# Redesigning a Minibinder Against a VOC Family Protein

The target is a VOC family protein from Eubacteriales.

Target sequence: MKITGINPQVITKDPEAVIAAFEALGFVRTHCKSGDEGFEFSSVRMEKKKDGDESVEYHVDVISAPTNGLDRDLTTVRINVDDHDAACELLKSKGFTEPPGFGMNVTPSSKYTYLASPSGMIIDVCQHIKNT

Starting binder sequence: SRFEEKLKAMFSLIEELLKEEDLKTEKSRKKLLKVGVYYLSLIGSMSEEERKEVEKEFDEINKKIRQ

The predicted pose of the binder on its target:
Amino acid sequence: MKITGINPQVITKDPEAVIAAFEALGFVRTHCKSGDEGFEFSSVRMEKKKDGDESVEYHVDVISAPTNGLDRDLTTVRINVDDHDAACELLKSKGFTEPPGFGMNVTPSSKYTYLASPSGMIIDVCQHIKNT
Amino acid sequence: SRFEEKLKAMFSLIEELLKEEDLKTEKSRKKLLKVGVYYLSLIGSMSEEERKEVEKEFDEINKKIRQ
């Protein structure tokens, strides 16, 4: 199991305010992704190139969750891996818990699961699926 | 309190899911996602006992999904 990337994410009821903050820091939004039909989540990837090395990009994902269940923004660490199931089992062995609605989220391009520690650290484990 | 209201709302959704015949419908998937958001928002404030109860309920939901 290899780590292939890492970036922060923000789950928020107010995506435009969060996006504006990152724009003020010099990030630009890319194309937004809508969630699956019938889901309320959508995401916008914010990116900024490293000063002095434009081959390096910094990413933050802003995930819209307009639901009464969200009193404050949640921050997560997205960890990209080459083996989603192995990474999830490792984190569960360290006390992370998977809510049922996140554990089988598969899109044409990725398999991802949110896990949370007892103290509230949130990791989004993501394996990109190659379409060849 | 807001915590208690959200905890009750999450358990209410879990109870609805346990009563539903087919958890693979679009309606059930929306409820599952809402439960997930509530859980992520609440877990840092839950006692160990509350977390264990929620995990037990999640196990029951997962068994039902996998049937």

Every structure and every effect on binding described here was computed by a structure prediction model, not measured in a laboratory.

## 1. L32R and L33A

The first variant makes two neighbouring changes on the binder's helix 2, L32R and L33A. It performs level with the starting design in silico, so the start remains the incumbent.

In the start, the binder's L32 sits against the target's P100, while L33 touches F39, F41 and F102. The new R32 still rests on P100, and the smaller A33 keeps F41 and picks up E40. The long arginine can probably lie along the proline much as leucine did, which would help explain the flat result.

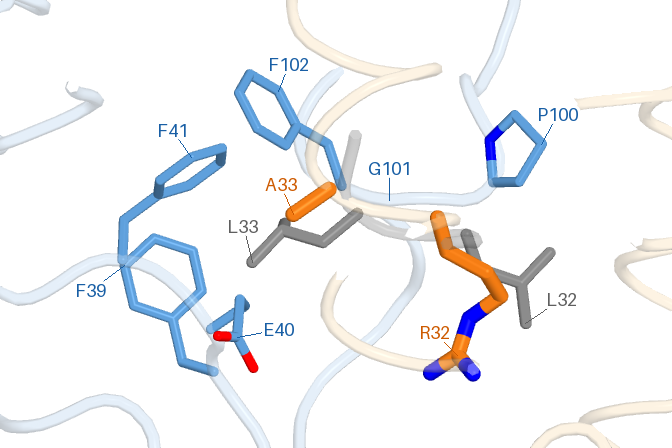
Close-up of L32R and L33A with target residues F39, E40, F41, P100, G101 and F102; the old side chains are gray, the new ones orange and the target's residues blue. Each close-up shows one of several predicted models, with close polar atoms joined by dashes; a bond that most other predictions lack is treated as absent in the text.

## 2. K6I and V37F

This variant changes K6I on helix 1 and V37F on helix 2. Its predicted binding is essentially unchanged, and the start stays the incumbent.

The binder's K6 forms a salt bridge with the target's D71 and a hydrogen bond to the backbone of G69. I6 has no charge or polar group to offer, and only touches D71. Meanwhile F37 trades V37's contacts with T67 and L70 for I11, P66 and F102, keeping F41. A loss at one site may be offset by a gain at the other, but this pair cannot show that.

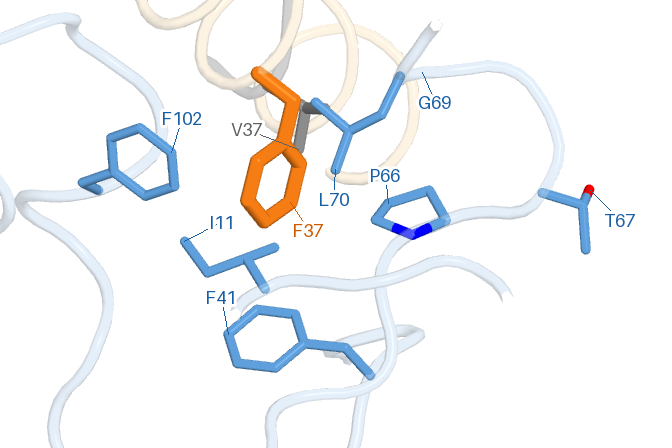
Close-up of V37F with target residues I11, F41, P66, T67, G69, L70 and F102.

## 3. V37F

Here V37F is made alone. It neither strengthens nor weakens predicted binding noticeably, and the incumbent is unchanged.

F37 reaches more of the target than V37 did: it keeps F41 and L70, loses T67, and adds I11, A65, P66 and F102. The larger contact list brings no predicted gain, and the contacts do not say why. Set beside the previous variant, the result also suggests that swapping K6 for isoleucine costs little in the model.

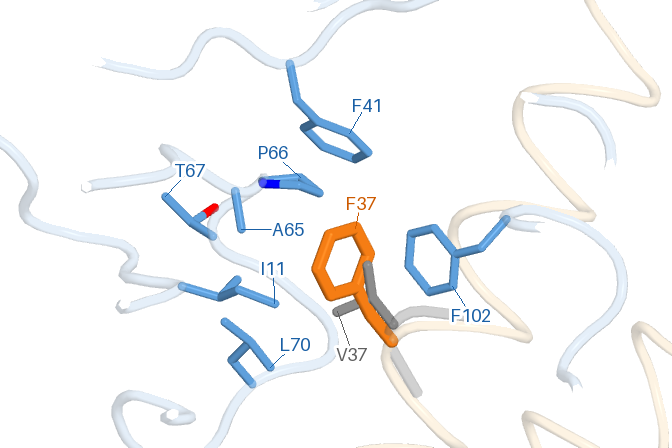
Close-up of V37F with target residues I11, F41, A65, P66, T67, L70 and F102.

## 4. L32D and L33V

This variant returns to the first pair of positions with L32D and L33V. It holds even with the incumbent in silico and does not replace it.

D32 still touches the target's P100 and adds G101, while V33 keeps F41, gains G101, and gives up F39 and F102. Position 32 has now taken leucine, arginine and aspartate without a clear predicted effect, which suggests that it lies where a charged side chain can still reach water.

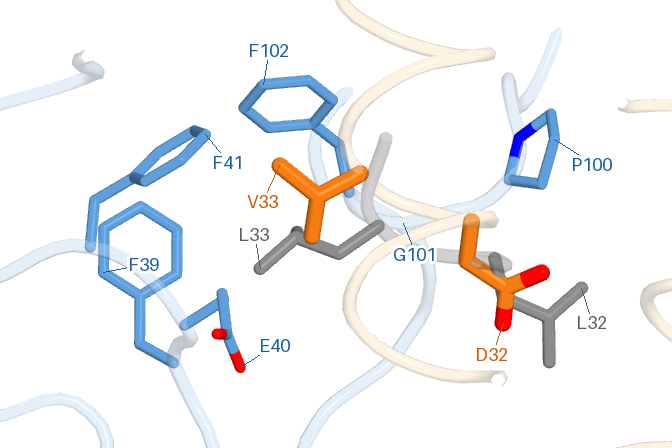
Close-up of L32D and L33V with target residues F39, E40, F41, P100, G101 and F102.

## 5. G36V and L40E

Two changes on helix 2, G36V and L40E, are made together. The variant is predicted to bind far more weakly, and the incumbent stands.

In the incumbent, the binder's G36 only grazes the target's P99 and F102, whereas L40 rests on F102 and I122. The model no longer places this variant reliably on the target, so it has no new contacts to compare. A likely reason is that E40 puts a negative charge against greasy residues, though the added bulk of V36 could also contribute.

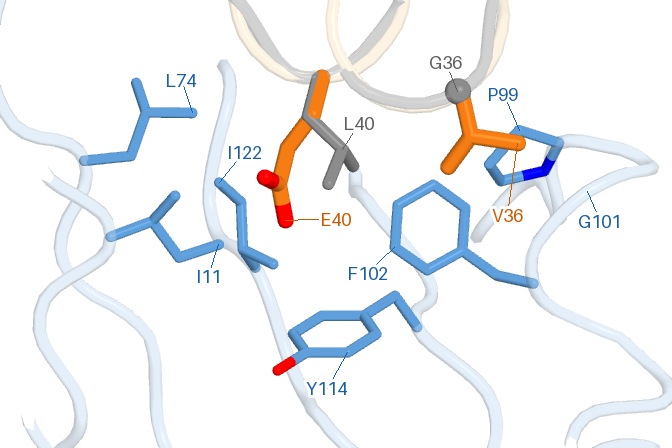
G36V and L40E laid onto the earlier design's pose, with target residues I11, L74, P99, G101, F102, Y114 and I122.

## 6. L33V

L33V is now tried alone. It makes no real difference to predicted binding, so the incumbent carries on.

The shorter V33 keeps its contact with the target's F39 but loses F41 and F102. Valine is still hydrophobic, only smaller, and the model seems to ask little of this position.

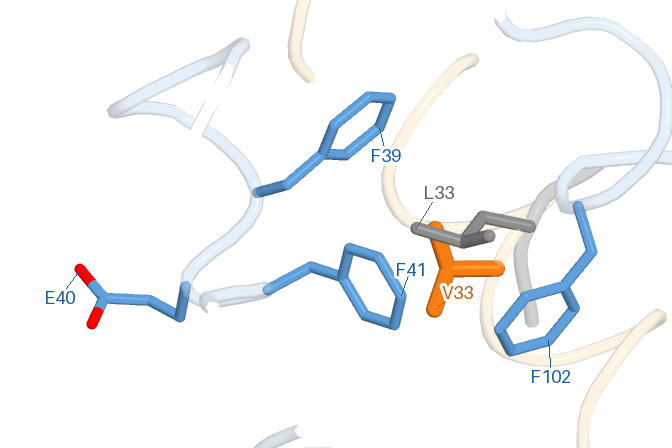
Close-up of L33V with target residues F39, E40, F41 and F102.

## 7. G36P

The single change G36P places a proline within helix 2. The variant ranks on a par with the incumbent in silico and is not carried forward.

P36 makes fuller contact with the target's G101 and F102 than G36 did. Around it, the binder's Y39, V54 and F58 gain contacts, but L32 loses P100, L33 loses F102 and Y39 loses its hydrogen bond to T97. These gains and losses may roughly cancel.

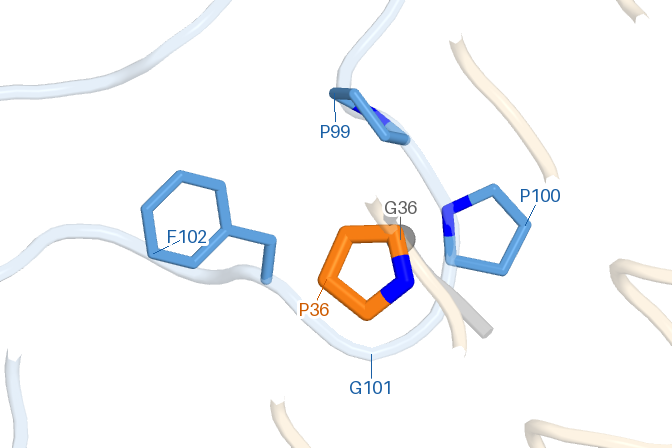
Close-up of G36P with target residues P99, P100, G101 and F102.

## 8. L33F and S41A

This variant combines L33F and S41A, both on helix 2. It outperforms the start in silico and becomes the new incumbent.

F33 keeps the target's F41 and F102 and adds E40 and A65, losing F39. At position 41, serine's hydrogen bond to the backbone of G69 disappears, and A41 instead touches L74. The added hydrophobic contact could outweigh the lost hydrogen bond, but the two changes came together, so neither can claim the predicted gain.

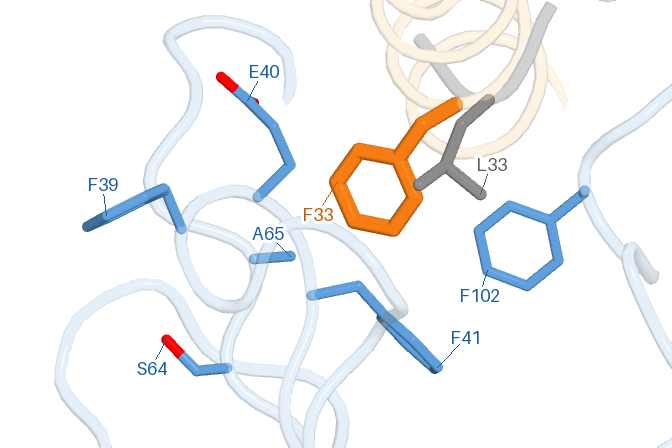
Close-up of L33F with target residues F39, E40, F41, S64, A65 and F102.

## 9. I61E

I61E is a single change on helix 3. It causes a large predicted loss of binding, and the incumbent with F33 and A41 remains.

The binder's I61 rests on the target's P100. With E61, the model finds no dependable placement for the binder. The change stands alone, so the loss belongs to it: a charged glutamate is probably a poor substitute for a greasy side chain against proline.

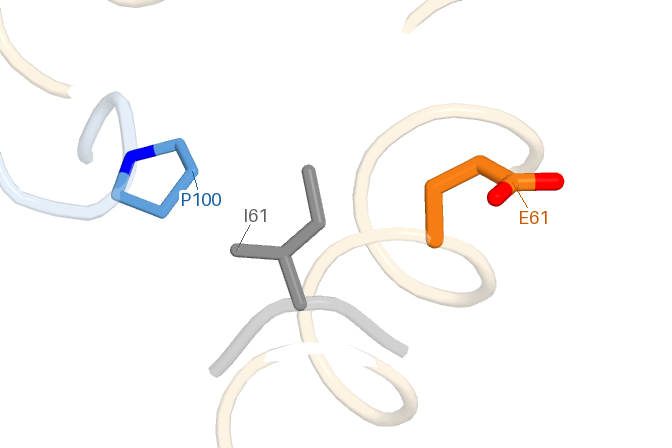
I61E laid onto the earlier design's pose, with target residue P100.

## 10. R29K and I43V

Two conservative changes, R29K and I43V, are made together on helix 2. Predicted binding stays where it was, and so does the incumbent.

R29 touches the target's M104, while K29 moves to F39 and keeps the positive charge. I43 sits against A116 and P118, and the shorter V43 only brushes that area. The binder's Y39 also loses its hydrogen bond to T97 but still touches it. Both changes preserve the character of the side chain, which may be why the model registers so little.

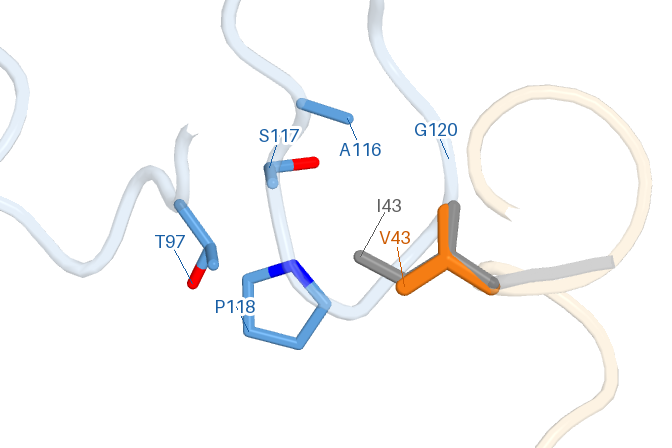
Close-up of I43V with target residues T97, A116, S117, P118 and G120.

## 11. F33N and L40F

This variant replaces the recently introduced F33 with asparagine, F33N, and adds L40F. It is predicted to bind more tightly than the incumbent and takes its place.

N33 keeps only the target's F41, giving up E40, A65 and F102. F40, in contrast, holds L40's contacts with F102 and I122 and adds P99, Y114, L115 and A116. The larger aromatic side chain probably fills this hydrophobic patch better, but the pair was never separated, so the credit remains open.

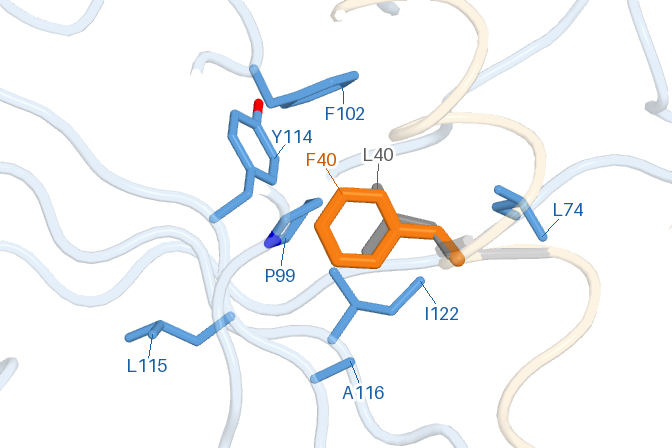
Close-up of L40F with target residues L74, P99, F102, Y114, L115, A116 and I122.

## 12. F40G and G44T

F40G removes the new aromatic side chain, and G44T adds bulk one helical turn along. The variant is predicted to bind far more weakly, leaving the incumbent in place.

F40 touches six target residues, whereas G44 only skims P118, S119 and G120. The model cannot settle this variant on the target with any confidence. Glycine has no side chain to replace F40's contacts, a plausible cause of the loss, although T44 may share the blame.

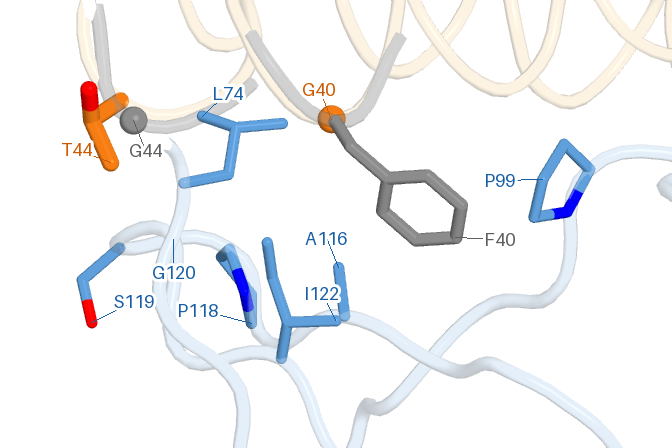
F40G and G44T laid onto the earlier design's pose, with target residues L74, P99, A116, P118, S119, G120 and I122.

## 13. Y39F

Y39F removes a single hydroxyl group from helix 2. It outperforms the incumbent in silico and replaces it.

The binder's Y39 had a hydrogen bond to the target's T97 and a contact with P99. F39 cannot make that bond, but it touches both residues, while the binder's E55 now hydrogen-bonds to T97. R29 loses a salt bridge with D36 along the way. This change is isolated, and suggests that the aromatic ring matters more here than the hydroxyl.

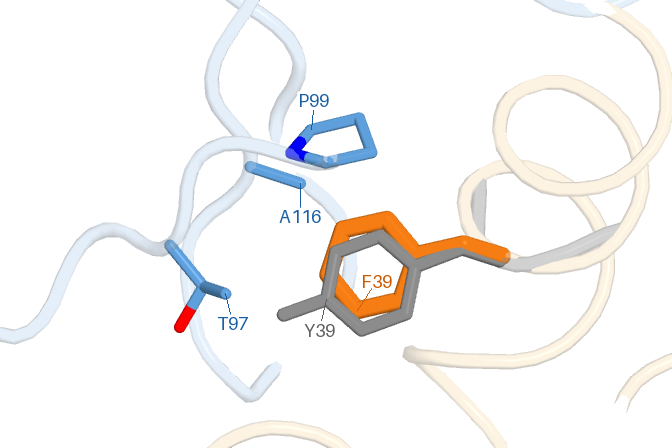
Close-up of Y39F with target residues T97, P99 and A116.

## 14. I43V

I43V returns, this time alone and in the improved design. It underperforms the incumbent in silico and is set aside.

I43 touches the target's A116 and P118, but V43 reaches only P118. Losing one carbon from the side chain probably leaves a small gap near A116. The same change had no clear effect earlier, alongside R29K and in a different incumbent, so its predicted cost may depend on the surroundings.

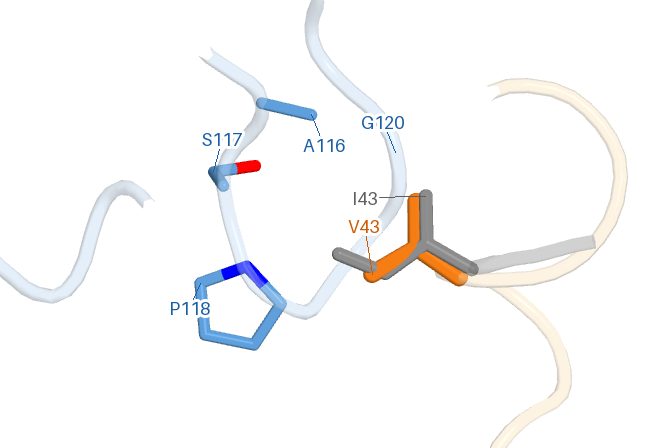
Close-up of I43V with target residues A116, S117, P118 and G120.

## 15. I43R and G44A

This variant pairs I43R with G44A. It brings a large predicted loss, and the incumbent is kept.

R43 hydrogen-bonds to the backbone of the target's S117 and touches S117 and P118, but the contact with A116 is gone. A44 grazes the same residues as G44 did. Elsewhere, the binder's R2 loses its salt bridge with D71, and R51 loses P118. A charged arginine is probably a poor match for the spot isoleucine occupied, though the pair leaves some doubt.

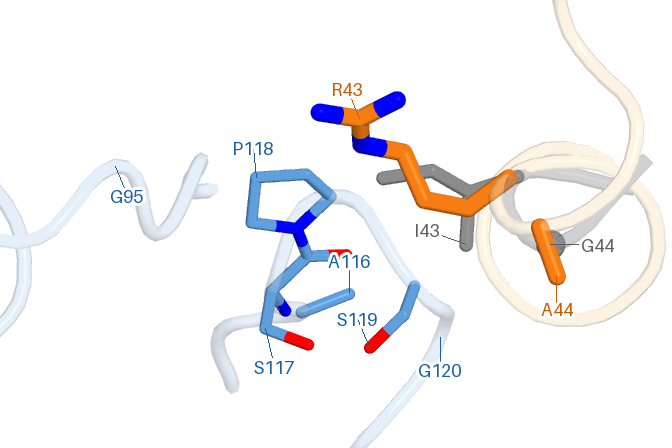
Close-up of I43R and G44A with target residues G95, A116, S117, P118, S119 and G120.

## 16. A41Q

A41Q puts a longer, polar side chain on helix 2. Its predicted binding is indistinguishable from the incumbent's, which therefore stays.

A41 only skims the target's G69, L70 and L74. Q41 makes firmer contact with L70 and L74 and hydrogen-bonds to the backbones of G69 and D71. Those additions bring no predicted gain, perhaps because the polar side chain gives up water to make them.

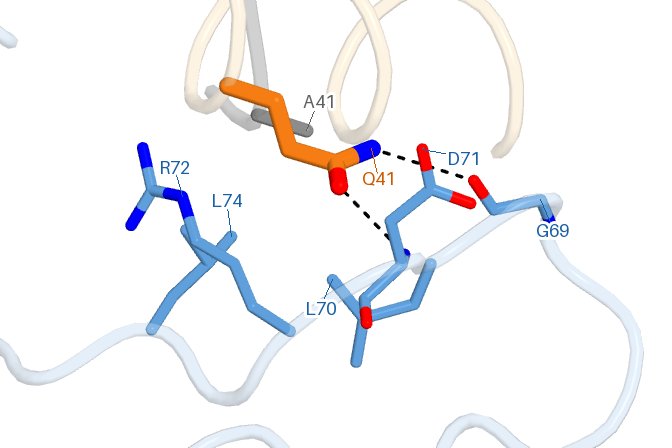
Close-up of A41Q with target residues G69, L70, D71, R72 and L74.

The overall best is therefore the variant from trial 13, which carries L33N, Y39F, L40F and S41A relative to the start and is predicted to bind far more tightly than it.

Final binder sequence: SRFEEKLKAMFSLIEELLKEEDLKTEKSRKKLNKVGVYFFALIGSMSEEERKEVEKEFDEINKKIRQ

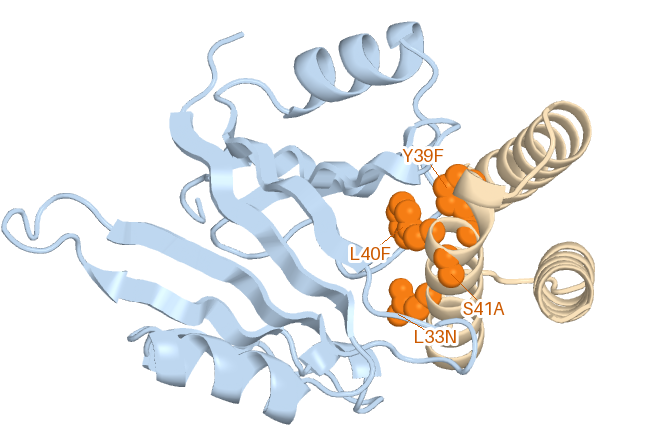
The whole final complex, with the target in pale blue, the binder in pale orange and the side chains that differ from the start as orange spheres.

## What this target wants from a binder

The predictions favor a hydrophobic core with an aromatic side chain at its centre. At binder position 40, phenylalanine meets the target's P99, F102, Y114, L115, A116 and I122. Variants with glutamate or glycine there fared far worse, though each carried a second change. Position 39 also favors an aromatic ring against T97 and P99, and here phenylalanine beats tyrosine on its own.

Around that core, position 61 needs a hydrophobic side chain against P100; glutamate alone was enough to spoil the prediction. Position 43 favors isoleucine beside A116 and P118. Valine was neutral in one setting and worse in another, and arginine, paired with G44A, was far worse.

Other positions are more forgiving. Position 32 accepts leucine or either charge, 37 accepts valine or phenylalanine, and 41 accepts alanine or glutamine. Position 33 tolerates several sizes, and its asparagine arrived with L40F, so it should not be read as a requirement. At the edge, the final model pairs R2 and K6 with the target's D71, but replacing K6 cost little.

The main thing to avoid is placing charge, or leaving a void, where the binder meets the target's greasy surface. Extra contacts or hydrogen bonds are not a dependable guide either: V37F and A41Q added both kinds between them without any predicted benefit.